# A nanobody on the helix and strand of a DUF503 protein

The starting design was a 126-residue nanobody (VHH) that sat across a helix and a neighbouring strand of its target, a DUF503 domain-containing protein from the Terrabacteria group.

Target sequence: MAAFVGLCRVTLAVPGSTSLKDKRRVLRSILDRLRQRYALAVAEVGSQDAWQRADIAFACVSSEAGRCEAILAECVRWLETRSDIELLEVDTEIL

Starting nanobody: EVQLVESGGGVVQPGGSLRLSCAASGFTISDYGMYWYRQAAGIERELIASIHFADLALYVDSVKGRFTISRDNSENTMYLQMNSLRAEDTGLYYCAKSPKKGRMLLRGSALSDLVWGQGTLVTVSS

Predicted starting complex, target first:
């Protein structure tokens, strides 16, 4: 029986943010949507003190590596559609 | 031995189209992130498009809607279809392979650790 973990780490900019409160509002929206719609484990993993930059991570589990890939691709496509952030780096891994 | 060989460059008028090819050997193209970069004279190479698993394609704003990255896994070849070409698109176009699976670079990333082809020249002039 195979089990795969899809892990994605994203560095993003929040260019419209003028405070940590502004950034956290944007991140909360993103993390809640990833958690709710895609059933992902999610976290902010870096740049916690920066007003306009954040590092986030999310993960999924499946018996099929292809399903992990499809979920991660869908999440990145969704992030790319947002106008309140800019993706700087995306790093994915299937474990 | 990993190799990337670009082809399809040439001279074209503004508004024209070209299709670039990147033939890969020594690895399976579908297992890695694959990229197109371009370099105009006197400027650092810039990432313009990437393609990853599940055919996830990402583009910088300056080429969105005009360029399309794709790959044919049976030919182990990546393509860049360039439409509505402008003088600003003139430059040397390189394909590149990520050093490990799953890595996607969108902006401002270091150029180290990528495996590069030798480039194909695109000239857009009237």
């Amino acid at each position: 029986m195979a089990a795969f973990v899809g892990l994605c780490r994203v560095t993003l900019a929040v260019p419209g943010s003028t405070s940590l409160k502004d950034k956290r509002r944007v991140l909360r929206s993103i993390l809640d949507r990833l958690r709710q719609r895609y059933a992902l484990a999610v976290a902010e993993v870096g740049s916690q003190d920066a007003w306009q930059r954040a590092d986030i991570a999310f993960a999924c589990v499946s018996s099929e590596a292809g399903r992990c890939e499809a979920i991660l691709a869908e999440c990145v496509r969704w992030l790319e559609t947002r106008s309140d952030i800019e993706l700087l780096e995306v790093d994915t891994e299937i474990l | 031995e990993v190799q990337l060989v670009e082809s399809g460059g040439g001279v074209v008028q503004p508004g024209g189209s070209l299709r670039l090819s990147c033939a890969a050997s020594g690895f399976t193209i579908s297992d890695y992130g694959m990229y197109w970069y371009r370099q105009a004279a006197g400027i650092e190479r810039e990432l313009i498009a990437s393609i990853h698993f599940a055919d996830l394609a990402l583009y910088v704003d300056s080429v969105k809607g005009r360029f399309t990255i794709s790959r044919d896994n049976s030919e182990n070849t990546m393509y860049l279809q360039m439409n509505s070409l402008r003088a600003e698109d003139t430059g040397l176009y390189y394909c590149a392979k990520s050093p490990k699976k799953g890595r996607m670079l969108l902006r401002g990333s270091a150029l180290s650790d990528l495996v590069w082809g030798q480039g194909t020249l695109v000239t857009v002039s009237s």

All structures and binding effects described here were computed, and none was measured. Residues are numbered sequentially along each chain, with no antibody numbering scheme.

The binder's CDR2 loop covered the helix. F53 lay against target E69, L72 and A73 and reached T92 on the strand, L56 rested on target A73, V76 and R77, and L58 met target V76 and E80. The backbone of A54 hydrogen-bonded to target R77, and framework residue K64 formed a salt bridge with target E80.

CDR3 ran along the strand, with G102, M104 and R107 pairing backbone to backbone with target T92, V90 and L88, respectively. L106 covered target L87 and L88, while R103 and R107 formed salt bridges with target E89 and E86. Each mutant was made from the baseline, meaning the best design up to that point, and was compared with it.

## The helix face and the strand edge

When the binder took on F53K+D55Y+R103H+L106N, its predicted engagement with the target was severely impaired. No reliable pose emerged, so only the old contacts offered clues. A charged lysine replaced the ring lying on the helix, a polar asparagine replaced the leucine covering target L87 and L88, and the arginine paired with target E89 was gone. D55 had only grazed target R77.

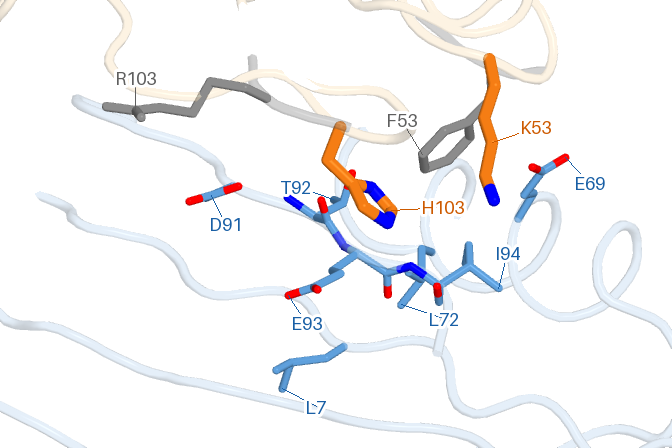
R103H and F53K laid onto the baseline pose near target E69, L72, D91 and T92, with old side chains gray, new ones orange and target residues blue. Here and below, any dashes link polar atoms that lie close in one sampled model; only those that persist from model to model count as bonds in the text.

Introduced into the baseline, L58F produced a gain in predicted binding. Phenylalanine touched the same target residues as leucine, V76 and E80, and its broader surface may have covered them more fully. Elsewhere, R103 and L105 settled against target E89. This mutant became the baseline.

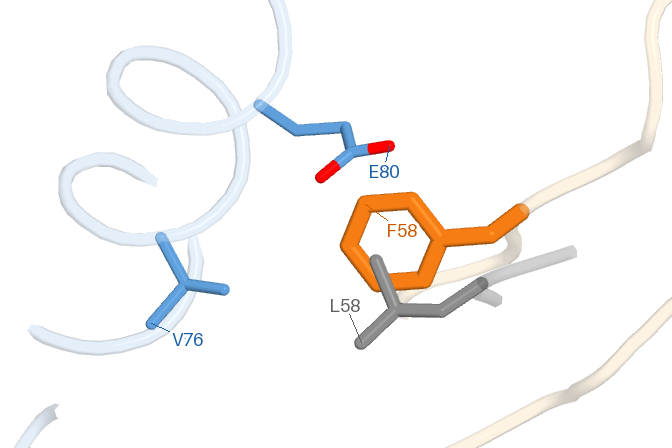
L58F beside target V76 and E80.

The expected effect of F53Q+L56D+G102T+M104R on affinity was strongly detrimental, and the binder could not be placed with confidence. F53, L56 and M104 had covered a nonpolar patch formed by target L72, A73, V76 and V90. Polar and charged groups are costly to strip of water, which probably made them poor substitutes there. Threonine also added bulk where G102 had paired with target T92.

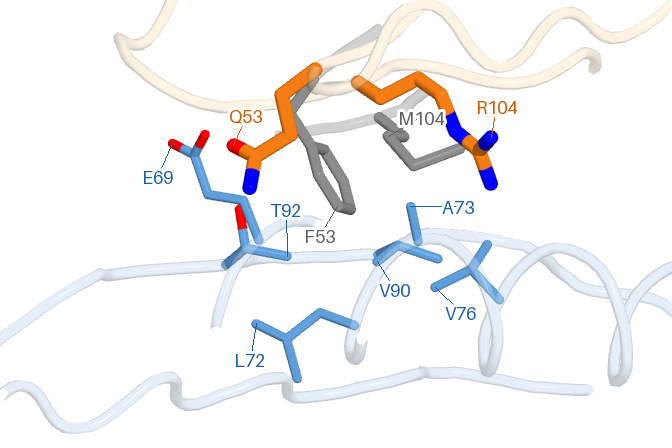
M104R and F53Q laid onto the baseline pose near target L72, A73, V76 and V90.

F53L+F58T+K100Y+R103L was worth a look because it sharply weakened predicted binding. Its pose was uncertain. K100 had held no steady contact, so likelier causes were the removal of the aromatic rings from the helix and of R103, which in this baseline bridged to target E89 and D91.

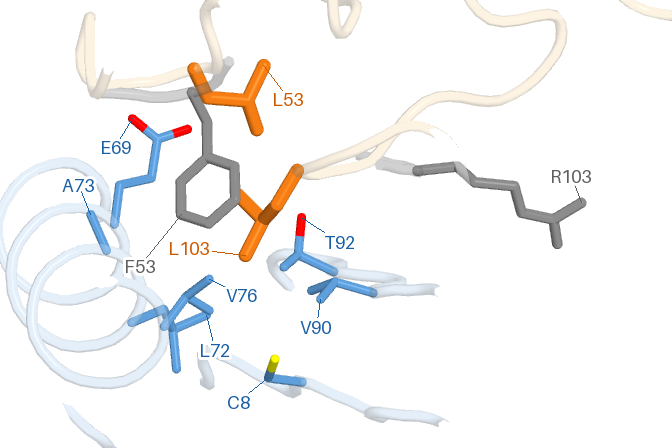
R103L and F53L laid onto the baseline pose near target L72, A73, V90 and T92.

## Around target D91 and along the helix

With K100R, the binder's predicted engagement was roughly preserved. Unlike lysine, the arginine formed a salt bridge with target D91, but R103 lost its own bridge to D91 and its packing against target E89. One arginine seemed to have taken over from another, a reminder that a new contact need not be a net gain. The replacement was not kept.

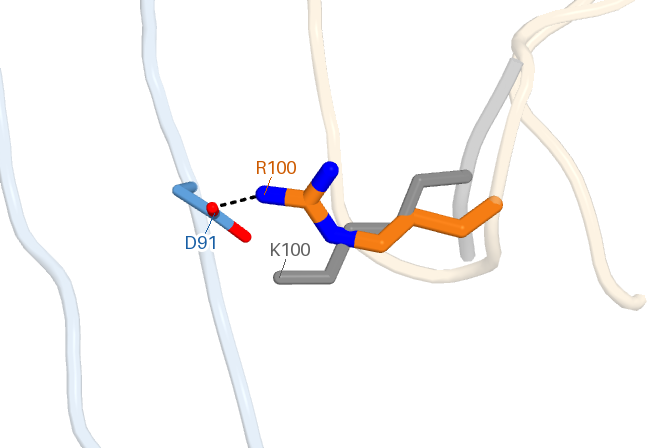
K100R beside target D91.

Placed in the baseline, F58H produced a large loss in computed binding. Phenylalanine had rested on target V76 and E80, whereas the histidine mutant had no dependable pose. Since leucine had also served here, the position appeared to need hydrophobic character more than a ring as such.

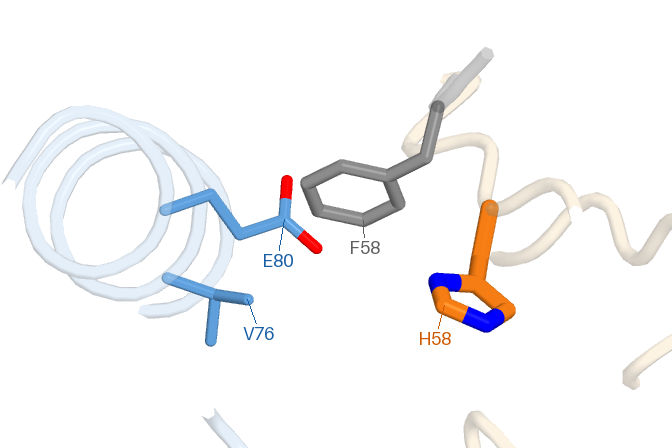
F58H beside target V76 and E80.

The predicted effect of A54N on affinity was highly detrimental. Alanine had only brushed target E69 and A73, yet with asparagine no convincing complex formed. Such light contacts did not explain the result, although a larger polar side chain may have lacked room so near the helix.

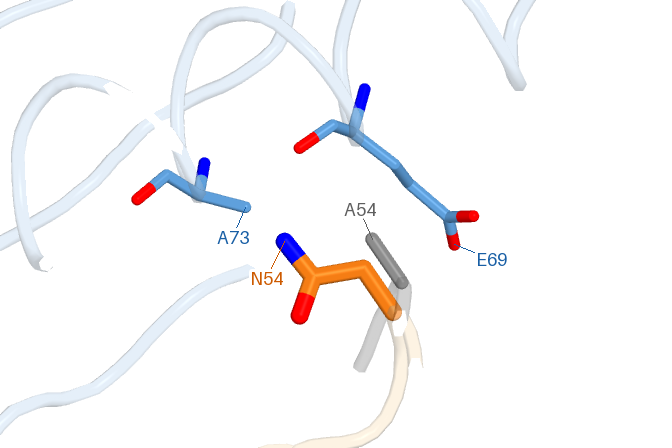
A54N laid onto the baseline pose near target E69 and A73.

## CDR3 along the strand, with its CDR2 neighbours

A54S+R103K+M104H+L105Y deserved attention because it greatly impaired modelled binding. The new contacts could not be established. Previously M104 had lain on target V76 and V90, L105 on target E89, and R103 between target E89 and D91. Histidine may have suited the valines poorly, and lysine kept arginine's charge without its flat hydrogen-bonding head, but no replacement could be singled out.

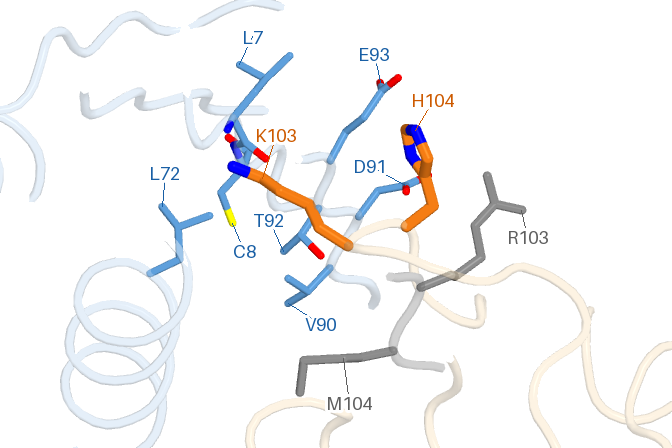
R103K and M104H laid onto the baseline pose near target V90, D91 and T92.

Once the binder carried L56D+F58Y+M104Y+L106D, its expected engagement fell steeply, and no trustworthy pose remained. Aspartates replaced the leucines that had covered target A73, V76 and L87. Negative charge on nonpolar ground, within an already acidic site, was a plausible cause, though the tyrosines may have contributed.

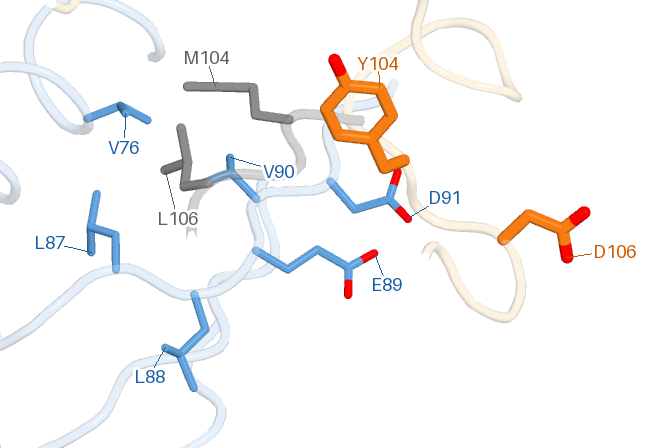
M104Y and L106D laid onto the baseline pose near target V76, L87, L88 and V90.

Introduced into the baseline, K100G produced essentially no net change in predicted binding. Neither lysine nor glycine held a steady target contact, which suggested that the lysine contributed little. R103 lost its packing on target E89 and its bridge to target D91 at no evident cost. The baseline still carried only L58F.

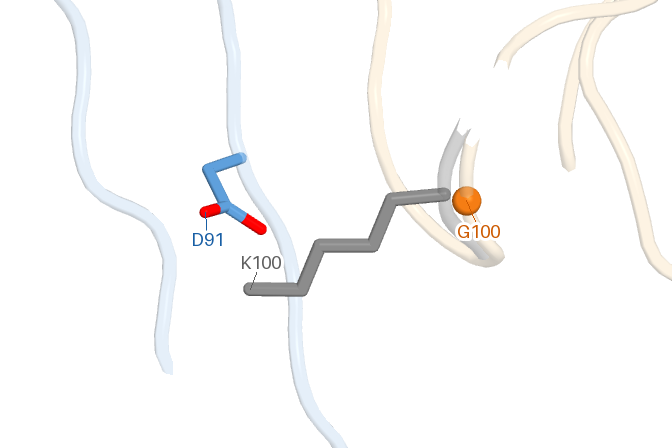
K100G near target D91.

The computed effect of F58L+S98G+K100R+L106M on affinity was strongly beneficial. R100 formed a salt bridge with target D91 and a hydrogen bond to the backbone of target T92. M106 lay against target L87 and L88, where leucine had touched L87 and paired with the L88 backbone. The restored L58 met only target E80, and position 98 stayed out of steady contact. K101 and R107 gained bridges to target E69 and E86, respectively, while R103 lost its bridges and its packing on target E89.

K100R alone had been neutral and leucine at 58 had been inferior to phenylalanine, so the gain presumably involved S98G, L106M or the combination. Glycine may have let the loop settle differently. All four replacements were carried into the new baseline.

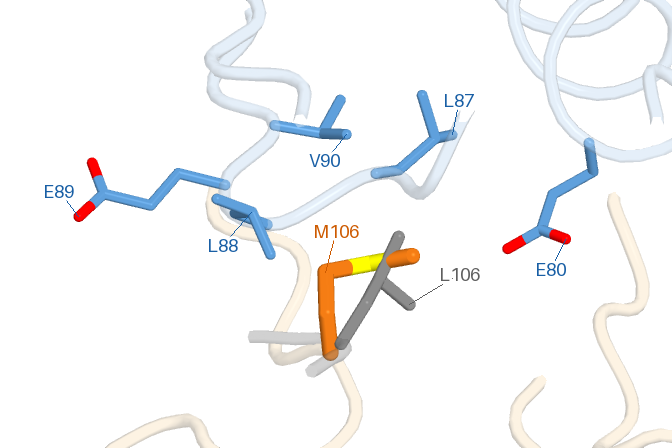
L106M beside target L87, L88 and V90.

F53K+L56W+K101Y+R103L was worth examining because it cut predicted binding drastically. No clear pose was found. R103 now made only glancing contact, so suspicion fell on the loss of the F53 ring, the bulk of tryptophan against the helix, and the removal of the K101 bridge to target E69.

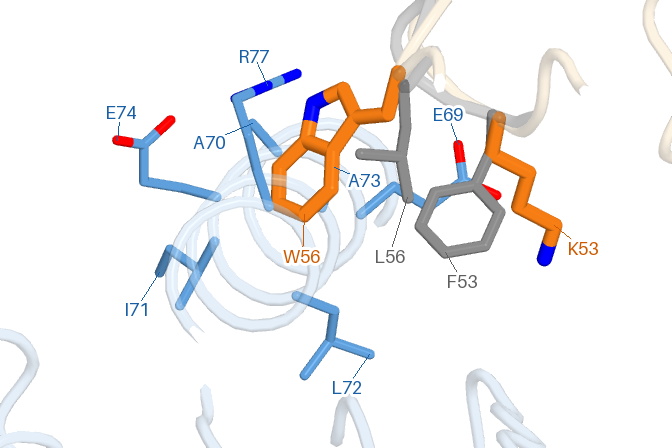
L56W and F53K laid onto the baseline pose near target E69, L72, A73 and R77.

When the binder took on F53L+K101P+G102N+M104I, its modelled engagement was greatly reduced. L53 kept target E69 but lost L72, A73 and T92. P101 made no salt bridge, and I104 held target V90 without reaching V76. N102 retained the backbone pairing and added contacts with target D91 and T92, but these apparently could not offset the losses.

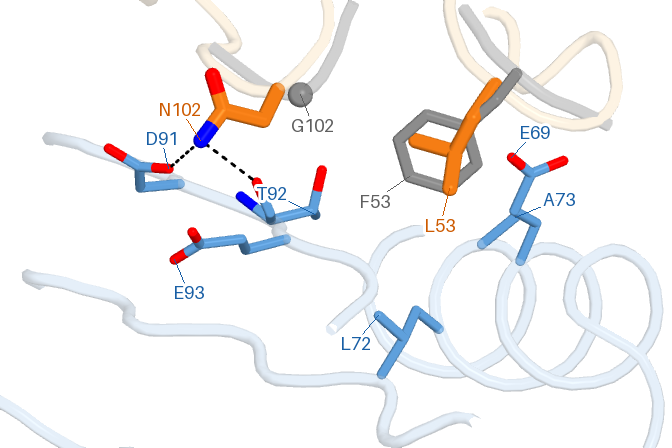
G102N and F53L among target E69, L72, A73, D91 and T92.

## The acidic residues and the backbone pairing

Placed in the baseline, R100F produced a large loss in expected binding. Phenylalanine made no steady contact where arginine had held target D91 and T92. The K101 bridge to target E69 also vanished, although R107 gained packing on target E86. Position 100 had tolerated glycine in the earlier baseline, so either arginine mattered more in this loop or the ring itself disturbed it.

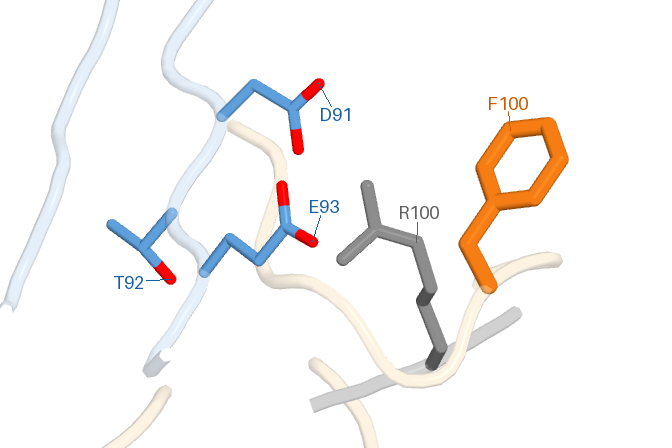
R100F near target D91, T92 and E93.

For L56R+R100S+G102A+M104L, the predicted effect on affinity was severely detrimental, with the binding mode left unresolved. Arginine at 56 would have brought positive charge beside target R77, where leucine had packed, and serine could not replace the R100 bridge to target D91. The smaller changes at the strand-pairing positions 102 and 104 could not be judged separately.

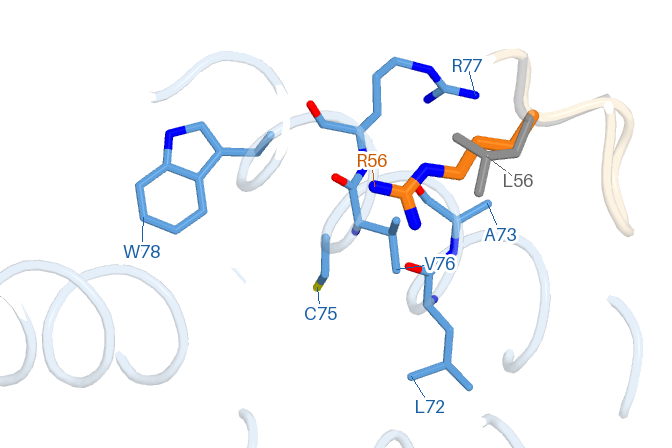
L56R laid onto the baseline pose near target A73, V76 and R77.

A54R+D55Y+L58R+G102T merited a look because it weakened computed binding by a wide margin. It gave no credible pose. A54 and D55 had skimmed the helix, and much larger residues may have crowded it. L58 had rested on target E80, and offering that acid an arginine did not rescue the mutant. Branched threonine may also have hindered pairing with target T92.

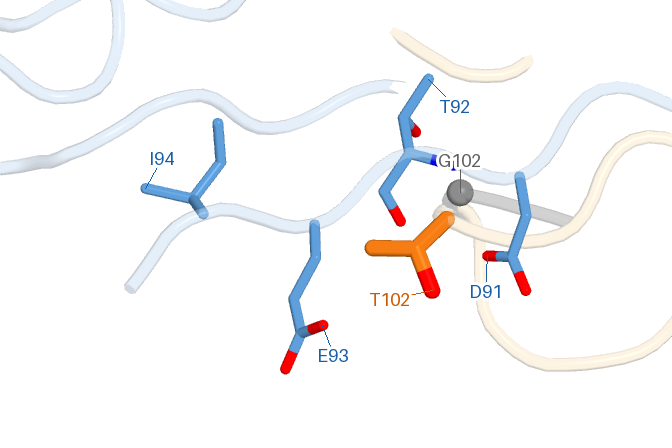
G102T beside target D91, T92 and E93.

With H52F+R100K+G102N+M106V, predicted engagement was heavily impaired. Position 52 had no steady contact before or after. K100 lost arginine's hold on target D91 and T92 despite having the same charge, and N102 kept only the backbone pairing with T92. V106 touched target L87 and traded packing on L88 for a backbone hydrogen bond. K101 let go of target E69 and M104 of target V76, and new contacts from A54 and R103 evidently did not compensate.

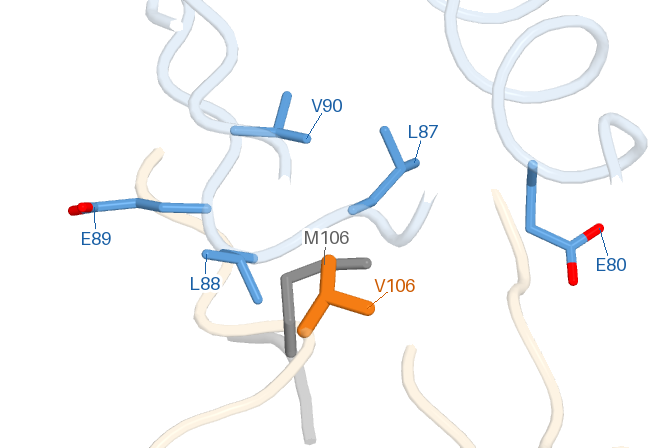
M106V beside target L87, L88 and V90.

## The strand around target E86 and L88

Introduced into the baseline, R107Y produced a large loss in predicted binding. Tyrosine gave up the salt bridge with target E86, hydrogen-bonded to target E80 and lay along target L88, E89 and V90. The pose shifted, and although A54 and L58 gained helix contacts, F53 left target A73, the R100 and K101 bridges broke, and binder D61 approached the like-charged target E86. The local gains seemed to come at the expense of the wider interface.

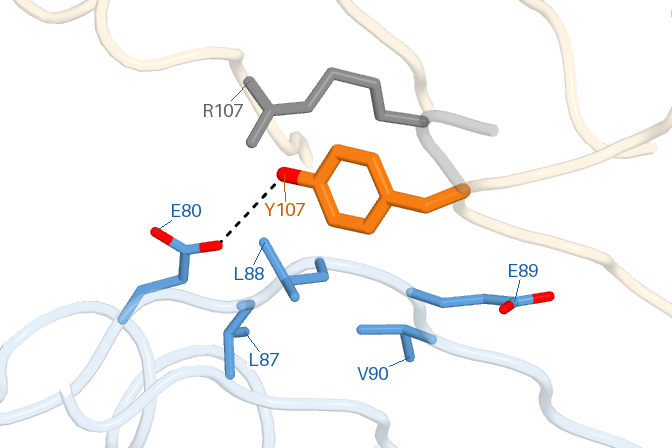
R107Y near target E80, L88, E89 and V90, with the old binder laid onto the new pose.

The expected effect of L58F+G98N+M106L+D113E on affinity was strongly detrimental. In a shifted pose, F58 had no steady contact, and L106 left target L87 and L88 to graze V90. The R100 and K101 bridges and the G102 backbone pairing were lost, while R103 bridged to target D91 but also neared the positive target R9. Positions 98 and 113 held no steady contact, so any influence was probably indirect. The earlier benefit of L58F was no guarantee in different company.

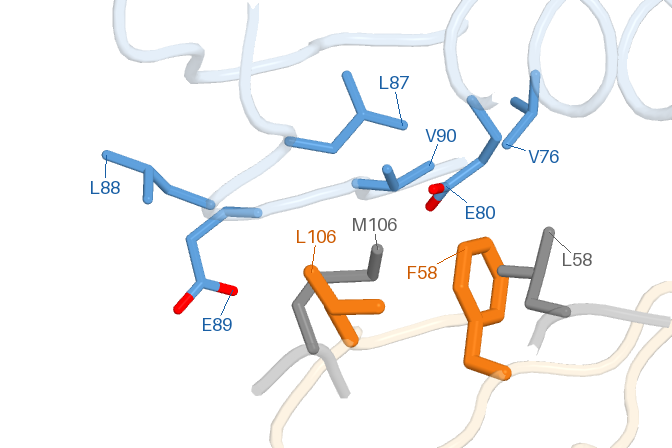
M106L and L58F among target V76, E80, L87, L88 and V90.

## The interface as a whole

The best design overall was the F58L+S98G+K100R+L106M mutant, which differed from the start by S98G+K100R+L106M. It was predicted to bind far better than the start, with moderate confidence in the modelled interface.

Final nanobody: EVQLVESGGGVVQPGGSLRLSCAASGFTISDYGMYWYRQAAGIERELIASIHFADLALYVDSVKGRFTISRDNSENTMYLQMNSLRAEDTGLYYCAKGPRKGRMLMRGSALSDLVWGQGTLVTVSS

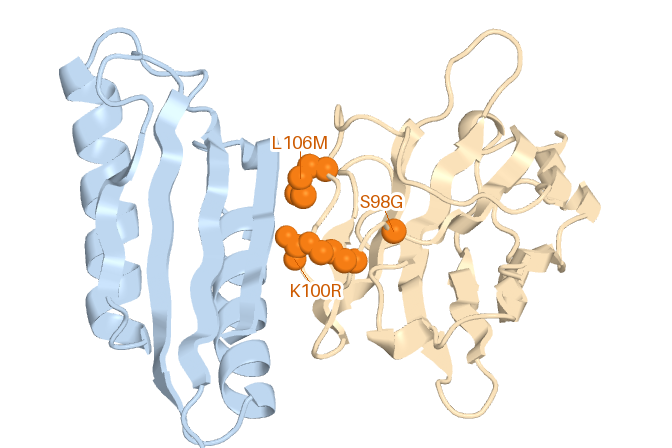
The final complex, with the target pale blue, the binder pale orange and the side chains that differ from the start as orange spheres.

On the target's helix, the predictions favored hydrophobic cover from binder F53 and L56, with a small alanine at 54 and leucine or phenylalanine at 58, depending on context. Along the strand, they favored backbone pairing through G102 and M104, with flexible nonpolar methionines at 104 and 106 covering target V76, V90, L87 and L88. Around this core, they favored positive side chains that reached the target's acids: R100 for D91, K101 for E69 and R107 for E86. Glycine at 98 accompanied that arrangement, though only positions 54, 58, 100 and 107 were tested alone.

The predictions disfavored asparagine at 54, histidine at 58, and aromatic rings in place of the arginines at 100 and 107. Less directly, the combined replacements argued against putting charge on the nonpolar patch or adding bulk at 102.